# Antibody replacements against a Micromonospora pisi immunity protein

The target was immunity protein 30 of a polymorphic toxin system from Micromonospora pisi, possibly a single domain of it.

Target sequence: MVITSFRHIVTRVGEALEAQFPGVNYEEIEPDLRSLVAVVTGHPRHTADFEEEFISLLQSDNPGKTEILQYSMHLLRWPSVRAATENLLLVSDDPRAARTFERILEAFEPDWEDRDLFADFRS

Starting antibody Fv, numbered sequentially along each chain: VH: QVQLVQSGGGVVQPRRSLRLSCAASGFTSSNSLTHWVRQAPGKGLEWVAVILVSGDKKYYADSVKGRFTVSRDNSKNTLYLQMNSLRAEDTSVYYCARYTVDISPRLGKVTSSETWGQGTLVTVSS VL: QPVLTQPPSASGSPGQRVTISCSGSSSNIGNFIVNWYQQLPGTAPKLLIYSNSNRPSGVPDRFSGSKSGTSASLAISGLQSEDEAVYYCAAIDKSNRYKWVFGGGTKLTVL

Here is the predicted structure of the unmutated complex.
Amino acid sequence: MVITSFRHIVTRVGEALEAQFPGVNYEEIEPDLRSLVAVVTGHPRHTADFEEEFISLLQSDNPGKTEILQYSMHLLRWPSVRAATENLLLVSDDPRAARTFERILEAFEPDWEDRDLFADFRS
Amino acid sequence: QVQLVQSGGGVVQPRRSLRLSCAASGFTSSNSLTHWVRQAPGKGLEWVAVILVSGDKKYYADSVKGRFTVSRDNSKNTLYLQMNSLRAEDTSVYYCARYTVDISPRLGKVTSSETWGQGTLVTVSS
Amino acid sequence: QPVLTQPPSASGSPGQRVTISCSGSSSNIGNFIVNWYQQLPGTAPKLLIYSNSNRPSGVPDRFSGSKSGTSASLAISGLQSEDEAVYYCAAIDKSNRYKWVFGGGTKLTVL
Repeated sequence: MVITSFRHIVTRVGEALEAQFPGVNYEEIEPDLRSLVAVVTGHPRHTADFEEEFISLLQSDNPGKTEILQYSMHLLRWPSVRAATENLLLVSDDPRAARTFERILEAFEPDWEDRDLFADFRS
Repeated sequence: QVQLVQSGGGVVQPRRSLRLSCAASGFTSSNSLTHWVRQAPGKGLEWVAVILVSGDKKYYADSVKGRFTVSRDNSKNTLYLQMNSLRAEDTSVYYCARYTVDISPRLGKVTSSETWGQGTLVTVSS
Repeated sequence: QPVLTQPPSASGSPGQRVTISCSGSSSNIGNFIVNWYQQLPGTAPKLLIYSNSNRPSGVPDRFSGSKSGTSASLAISGLQSEDEAVYYCAAIDKSNRYKWVFGGGTKLTVL
């Protein structure tokens, strides 16, 4: 099942980042991020399911939430995920959660602060 | 089911002050914010101000900044728009509108709704 | 200079489809969310579409929103006499995600 494969990769990234806390080793997770996007783009008839998965991830405590969404949305730029993130930010009263949503939204732009942390996006 | 009941409008002379009220019933969601929007007679909608339910974040249109202040009274579930140094161009029907984001993490859904008060006429005239 | 430009009027016959445009810039529609509002005569506005294309509960699916580039569009299919209203687009301003701007409104007449 493609959704099972998606969730497996998301879990694996979260576990890898949990083991690295408090730092992030982007080189260790980036192959999985690449594989996640390949699963998504390789199954376009499942796009609605993947949208739900990304939106569920936004609302989770997965340690890889920011990195997964930044990487994936920089490439995919899905309006549904952007809209969900924007609405969560609009009503957020937690400064840490608000900053997380802001960092994710920044990745929808061609250039953003965290871009060069990802080897695939370095200029 | 949220209802917004507005009060506090009327006729007032230029350079005077007026306070509008927006009382909410039935709302308990922290995932919301309230806008103030005005409409001059025969004209379109103009955004005026916003306050988050937490009350810490407040923003104003340039046309009213420094003259208008939003505030809340949590014990009465009521929001206020304090309007100072009123001008003729402030004559409008003033609406409060509560935007609520409904979160469903397990369904992967984020949906929104908005409730409007009935509007309150403010007339600034000599 | 209007920030968001809508045609001042539109019309259609019952059962037909009508579209209402909203033109902006990269400072608003191009990069930020768009909402649509319906204002029936003598009443408060009602949220019709949020975040470009989403319908709140209770809004019929014959209302749809879309966005392309710096323009947004509201489509109403199966036009009914009760759809006669003024329709406003609204968008977040680049300078602050809590600041909104409204279009000038489009008066829809049902013939």

Every structure and outcome here came from a computer's prediction of the interface, and none was measured in a lab.

## VH Ser32Trp and Leu52Phe, VL Phe32Lys and Arg97Leu

VH Ser32 and Leu52 grazed target Val91 and Ser92, respectively. VL Phe32 had no steady contact, while VL Arg97 packed against target Leu89 and formed a salt bridge with Glu102.

Computed binding went down, and the starting design remained the incumbent. VH Phe52 packed against target Val91, Ser92 and Asp93, and nearby VH residues gained hydrogen bonds, but VH Trp32 only brushed Val91. VL Lys32 and Leu97 made no lasting contact, and VH Pro105 and VL Ser51 lost their hydrogen bonds. The losses may have outweighed the gains, though no single replacement could be blamed.

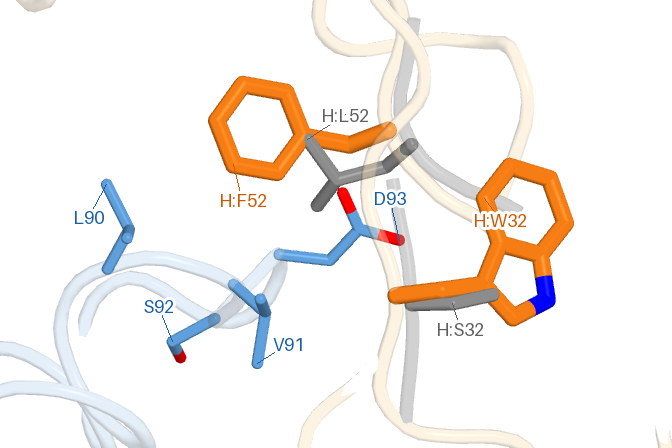
VH Leu52Phe and Ser32Trp near target Leu90 to Asp93, with the old binder laid onto the new pose; old side chains are gray, new ones orange and target residues blue. Throughout, dashed lines are the polar contacts of just the one model drawn; some don't hold up in repeat predictions, and the text doesn't count them.

## VH Leu52Phe

This variant changed only VH Leu52, the CDR-H2 residue that lightly touched target Ser92.

It came out behind in the prediction. The antibody could not be placed with confidence, so there were no contacts to explain why. A rigid ring may be harder than leucine to accommodate beside this target loop.

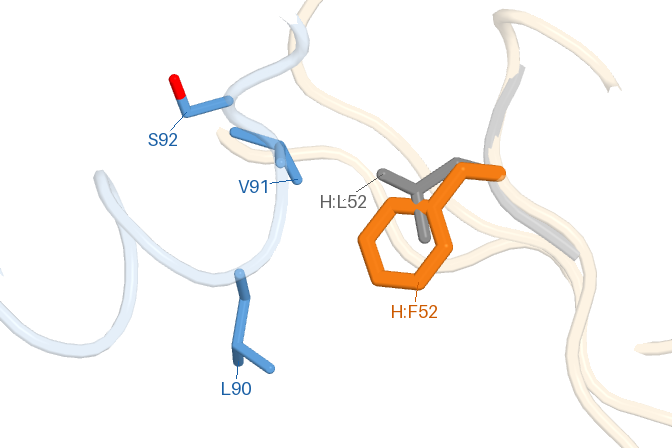
VH Leu52Phe near target Leu90, Val91 and Ser92, laid onto the earlier design's pose.

## VH Tyr99Arg and Val101Phe, VL Asn31Asp and Tyr98Arg

In CDR-H3, VH Tyr99 hydrogen-bonded to target Asn87 and packed against Leu90, while VH Val101 lay against Asn87 and Val91. VL Tyr98 also covered target Leu90, and VL Asn31 skimmed Arg82, Glu86 and Glu109.

Computed binding fell sharply, and no reliable pose emerged. Exchanging both tyrosines for arginines would surround a hydrophobic leucine with charge, a plausible cause, although the other replacements could have contributed.

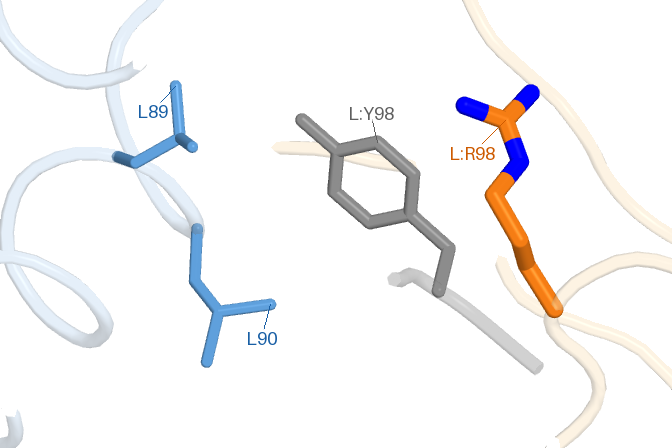
VL Tyr98Arg near target Leu89 and Leu90, laid onto the earlier design's pose.

## VL Asn52His

VL Asn52, in CDR-L2, had no consistent contact with the target.

Histidine was expected to help, and this variant became the incumbent. The new residue just reached target Pro79 and Glu86. Its polar ring might suit a spot between a proline and an acid, but such faint contacts did little to explain the gain.

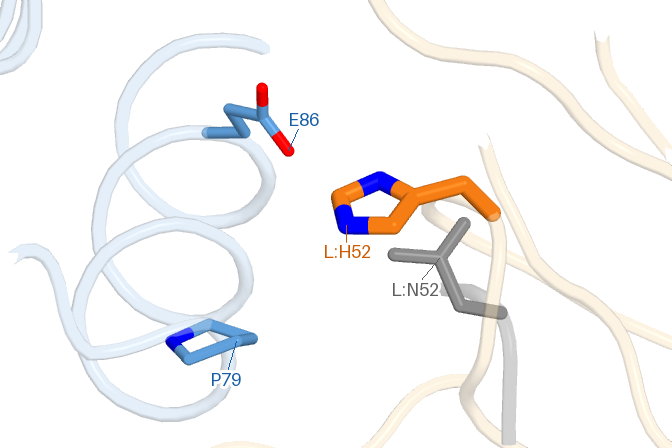
VL Asn52His beside target Pro79 and Glu86.

## VH Pro105Thr and Ser112Lys, VL Asn31Trp and Ile33Phe

VH Pro105 rested on target Gln59 and made a backbone hydrogen bond to Ser56, while VH Ser112 hydrogen-bonded to Asn87. In CDR-L1, VL Asn31 grazed target Arg82 and Glu109, and VL Ile33 packed against Glu86.

The variant came out far behind in the prediction, without a trustworthy pose. Lysine, tryptophan and phenylalanine all added bulk along the same target helix, so crowding was possible, but their effects could not be separated.

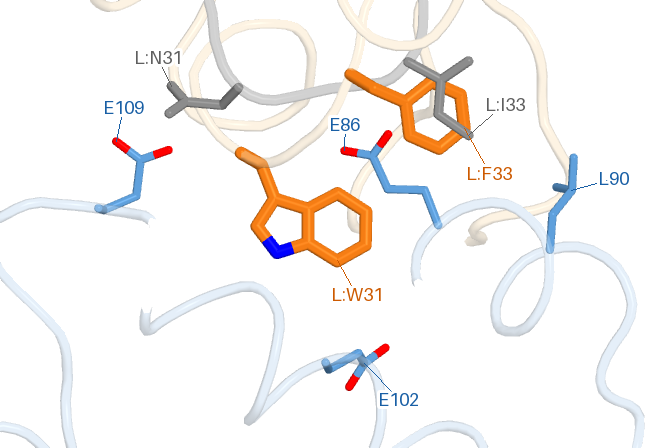
VL Ile33Phe and Asn31Trp with target Glu86, Leu90, Glu102 and Glu109.

## VH Ser112Arg

Here VH Ser112, whose short side chain hydrogen-bonded to target Asn87, was replaced on its own.

Arginine was expected to hurt badly, and the binding arrangement became uncertain. Target Asn87 also had VH Tyr99, VH Val101 and VL Ser51 around it, probably leaving little room for a long, charged side chain. That reading also fitted the earlier variant with lysine here.

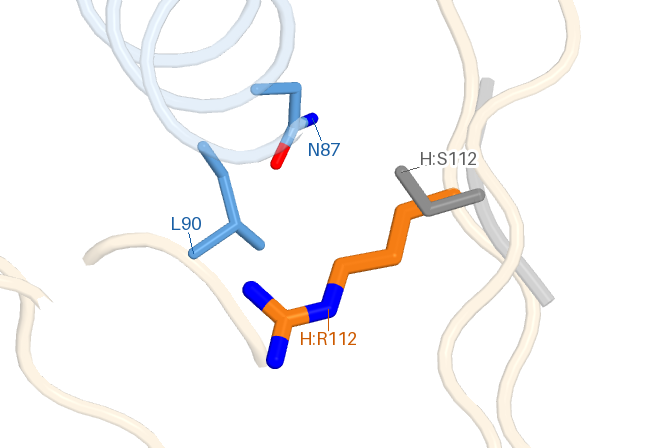
VH Ser112Arg near target Asn87 and Leu90.

## VH Gly108Arg

VH Gly108, in CDR-H3, made glancing contact with target Glu52, Ile55 and Ser56.

Computed binding dropped. VH Arg108 packed against target Glu52 and Ser56 and formed a salt bridge with Glu53, but also approached the like-charged Arg7. VH Pro105 lost its hydrogen bond to target Ser56, and VH Leu52 and Ser54 lost hold of Asp93. The added side chain may have shifted the antibody at a cost the salt bridge could not repay.

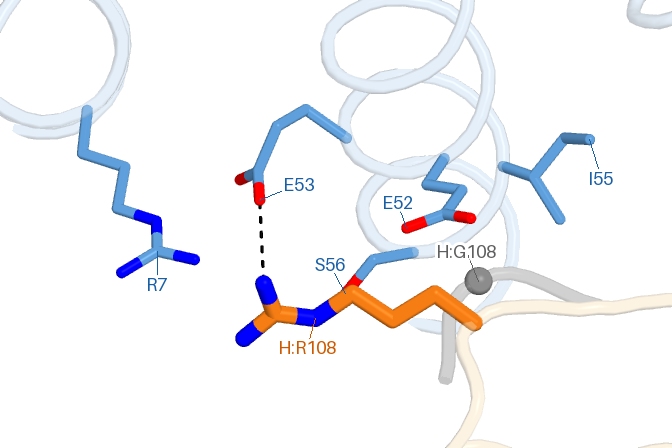
VH Gly108Arg among target Arg7, Glu52, Glu53, Ile55 and Ser56.

## VH Leu33Met and Gly108Asn, VL Ser51Val and Arg97Ile

VH Leu33 packed against target Leu90, and VH Gly108 brushed Glu52, Ile55 and Ser56. VL Ser51 lay against target Ala83 and hydrogen-bonded to Asn87. VL Arg97 packed against target Leu89, hydrogen-bonded to its backbone and paired with Glu102.

This set finished far behind in the prediction and yielded no dependable pose. Valine and isoleucine side chains cannot form the polar bonds that serine and arginine had supplied. That may have mattered, though the VH replacements could also have been responsible.

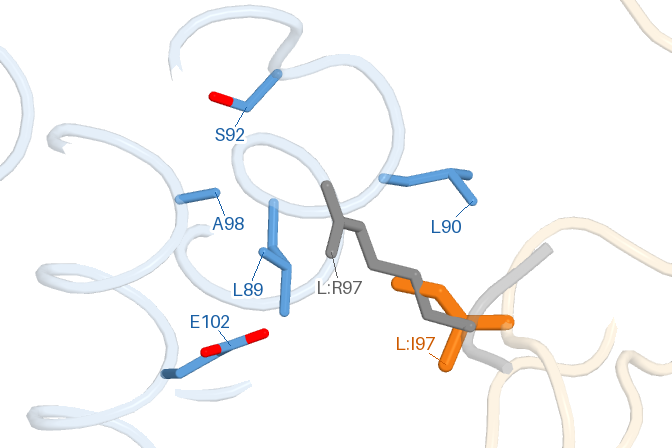
VL Arg97Ile with target Leu89, Leu90, Ser92, Ala98 and Glu102.

## VL Tyr98Phe

VL Tyr98, in CDR-L3, covered target Leu90 and hydrogen-bonded to the backbone of Ser92. The replacement removed only its hydroxyl group.

Computed binding went down. Phenylalanine lost the hydrogen bond and kept just a faint contact with target Leu90, while neighboring VL Arg97 lost its salt bridge to Glu102. The hydroxyl probably helped hold the ring, and with it the loop, against the target.

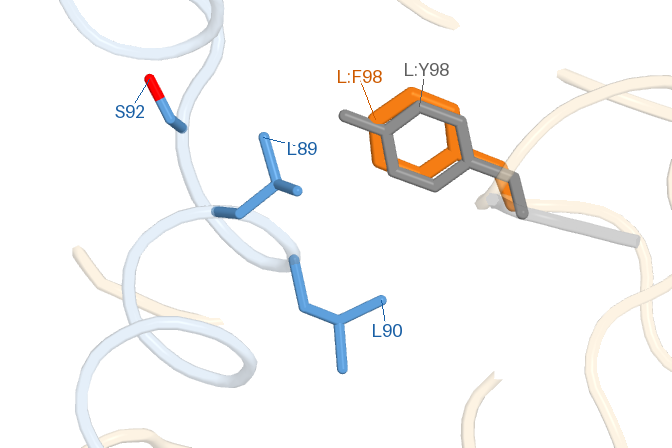
VL Tyr98Phe near target Leu89, Leu90 and Ser92.

## VH Val101Ile

VH Val101 packed against target Asn87 and Val91, and isoleucine extended it by one carbon.

The replacement was expected to hurt. Isoleucine touched the same target residues, but the hydrogen bond from VH Pro105 to target Ser56 disappeared, as did the salt bridge from VL Arg97 to target Glu102. Valine may already have filled the space, so that extra bulk nudged the partners out of alignment. The earlier variant with phenylalanine here was consistent with this.

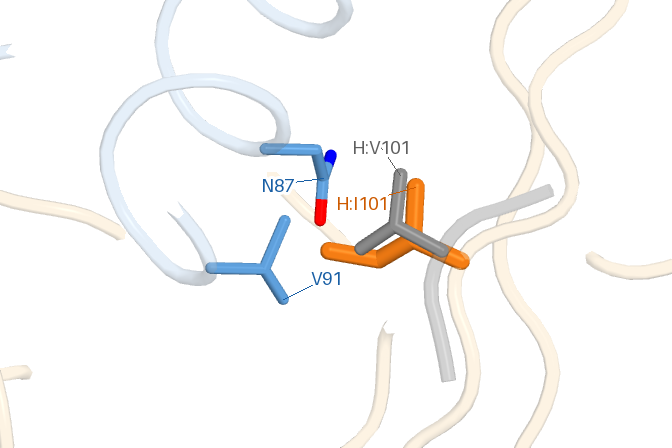
VH Val101Ile beside target Asn87 and Val91.

## VL Asn54Phe

VL Asn54, in CDR-L2, only grazed target Ala83.

Computed binding went up, and the variant took over as incumbent, with VL His52 retained. Phenylalanine packed against target Pro79, Ser80 and Ala83. These small residues likely offered a shallow, largely nonpolar surface that a flat ring could cover better than asparagine, without disturbing existing contacts.

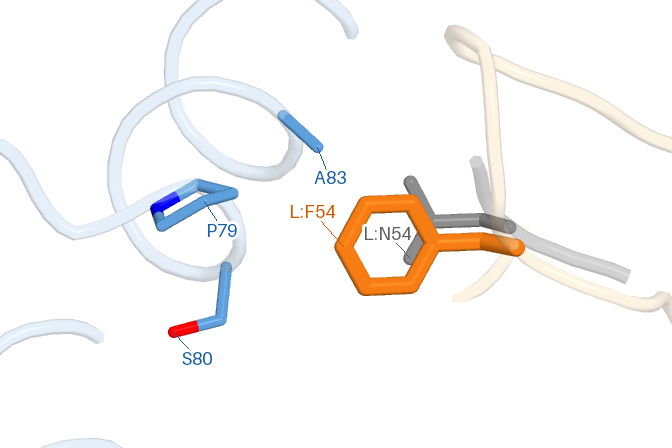
VL Asn54Phe with target Pro79, Ser80 and Ala83.

## VH Leu52Phe on the VL His52 and Phe54 background

In the updated incumbent, VH Leu52 lightly touched target Ser92 and Asp93.

Phenylalanine came out behind in the prediction, as it had before. This time it packed against target Val91 and Asp93, with no evident loss elsewhere, so the contacts did not explain the result. All the variants with this replacement had fallen behind, suggesting that leucine suited the site better.

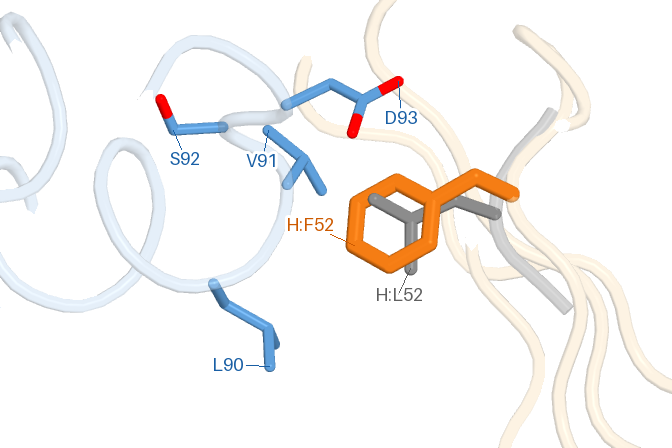
VH Leu52Phe near target Leu90, Val91, Ser92 and Asp93.

## VH Gly108Pro

VH Gly108 now skimmed target Glu52, Ile55, Ser56 and Gln59.

Proline lowered computed binding. It packed against target Glu52, but VH Lys109 lost its salt bridge to that residue, and VH Pro105 let go of Ser56 and Gln59. VL Tyr98 regained its hydrogen bond to the backbone of target Ser92, while VL Lys67 came near the like-charged Arg82. With arginine, asparagine and proline all appearing in variants that fell behind, this position probably needed glycine's small size or flexibility.

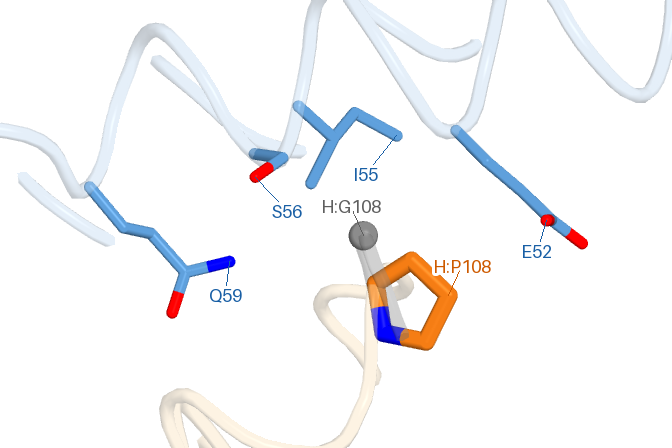
VH Gly108Pro with target Glu52, Ile55, Ser56 and Gln59.

## VH Pro105Ala

VH Pro105 leaned on target Gln59 and made a backbone hydrogen bond to Ser56.

Computed binding was about unchanged, and the incumbent stayed. Alanine made no steady contact, and VH Lys109 lost its salt bridge to target Glu52. These contacts may therefore have contributed little, which cautioned against blaming earlier setbacks on their loss alone.

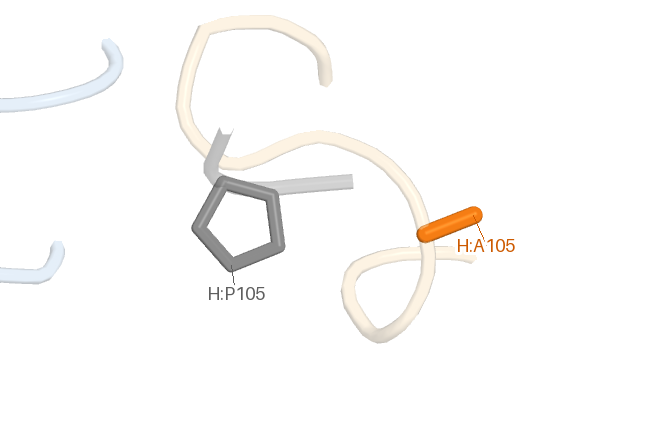
VH Pro105Ala, with the old binder laid onto the new pose and no target residue close enough to draw.

## VH Asn31Lys and Ser104Asn, VL Lys94Arg and Arg97Tyr

VH Asn31 packed against target Val91, and VH Ser104 brushed Gln59. In CDR-L3, VL Lys94 had no lasting contact, while VL Arg97 lay against target Leu89 and formed its salt bridge with Glu102.

The variant came out ahead in the prediction and became the incumbent. VH Lys31 and Asn104 kept their predecessors' contacts, and VL Arg94 just reached target Leu105 and Glu106. VL Tyr97 packed against target Leu89 and Glu102 without the salt bridge. Nearby, VL Phe32 settled against target Glu86 and Leu89, and VL Ile33 against Leu90.

Tyrosine offers a broad face and a polar tip, which may suit this mixed surface better than the leucine or isoleucine tried earlier. However, VL position 97 was never changed alone, so the credit belonged to the whole set.

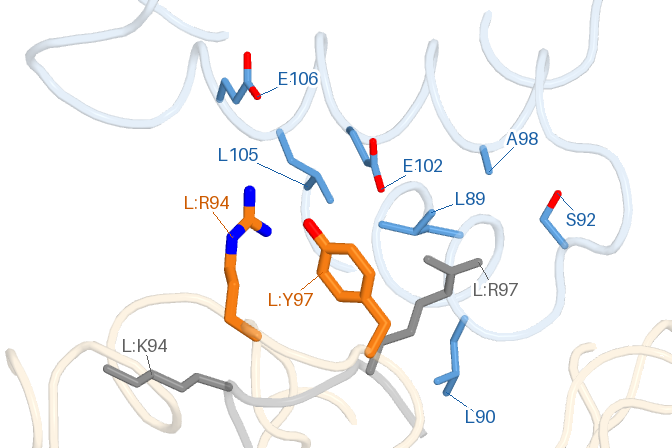
VL Arg97Tyr and Lys94Arg with target Leu89, Leu90, Glu102, Leu105 and Glu106.

## The final design

The best design overall carried VL Asn52His, Asn54Phe, Lys94Arg and Arg97Tyr, together with VH Asn31Lys and Ser104Asn. It came out far ahead of the start in the prediction, with a confidently modelled interface.

Final sequence: VH: QVQLVQSGGGVVQPRRSLRLSCAASGFTSSKSLTHWVRQAPGKGLEWVAVILVSGDKKYYADSVKGRFTVSRDNSKNTLYLQMNSLRAEDTSVYYCARYTVDINPRLGKVTSSETWGQGTLVTVSS VL: QPVLTQPPSASGSPGQRVTISCSGSSSNIGNFIVNWYQQLPGTAPKLLIYSHSFRPSGVPDRFSGSKSGTSASLAISGLQSEDEAVYYCAAIDRSNYYKWVFGGGTKLTVL

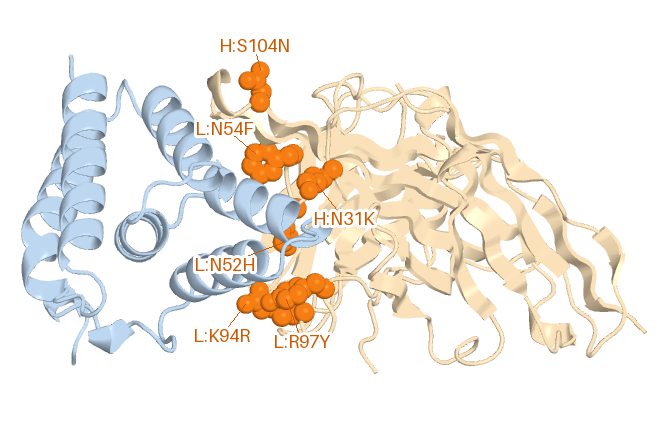
The whole final complex, with the target pale blue, the binder pale orange and the side chains that differ from the start as orange spheres.

## What this target wants from a binder

The predictions centered on the target helix carrying Asn87 and Leu90. They favored uncharged hydrogen-bonding partners for Asn87, namely VH Tyr99, VH Ser112 and VL Ser51. Leu90 was covered by hydrophobic and aromatic side chains: VH Leu33 and Tyr99, and VL Ile33, Ile92 and Tyr98, the last preferably keeping its hydroxyl. Compact VH Val101 suited target Asn87 and Val91, while VH Ile103 and Val110 covered Leu88.

Gains in computed binding came around the edges. The predictions favored phenylalanine at VL 54 over target Pro79, Ser80 and Ala83, histidine at VL 52 and, within a group of replacements, tyrosine at VL 97 against target Leu89 and Glu102.

They disfavored long, charged side chains at VH 112, extra bulk at VH 101, phenylalanine at VH 52 and the tested alternatives to VH Gly108. New contacts tended to help in the prediction when they left the established ones around target Asn87 and Leu90 in place.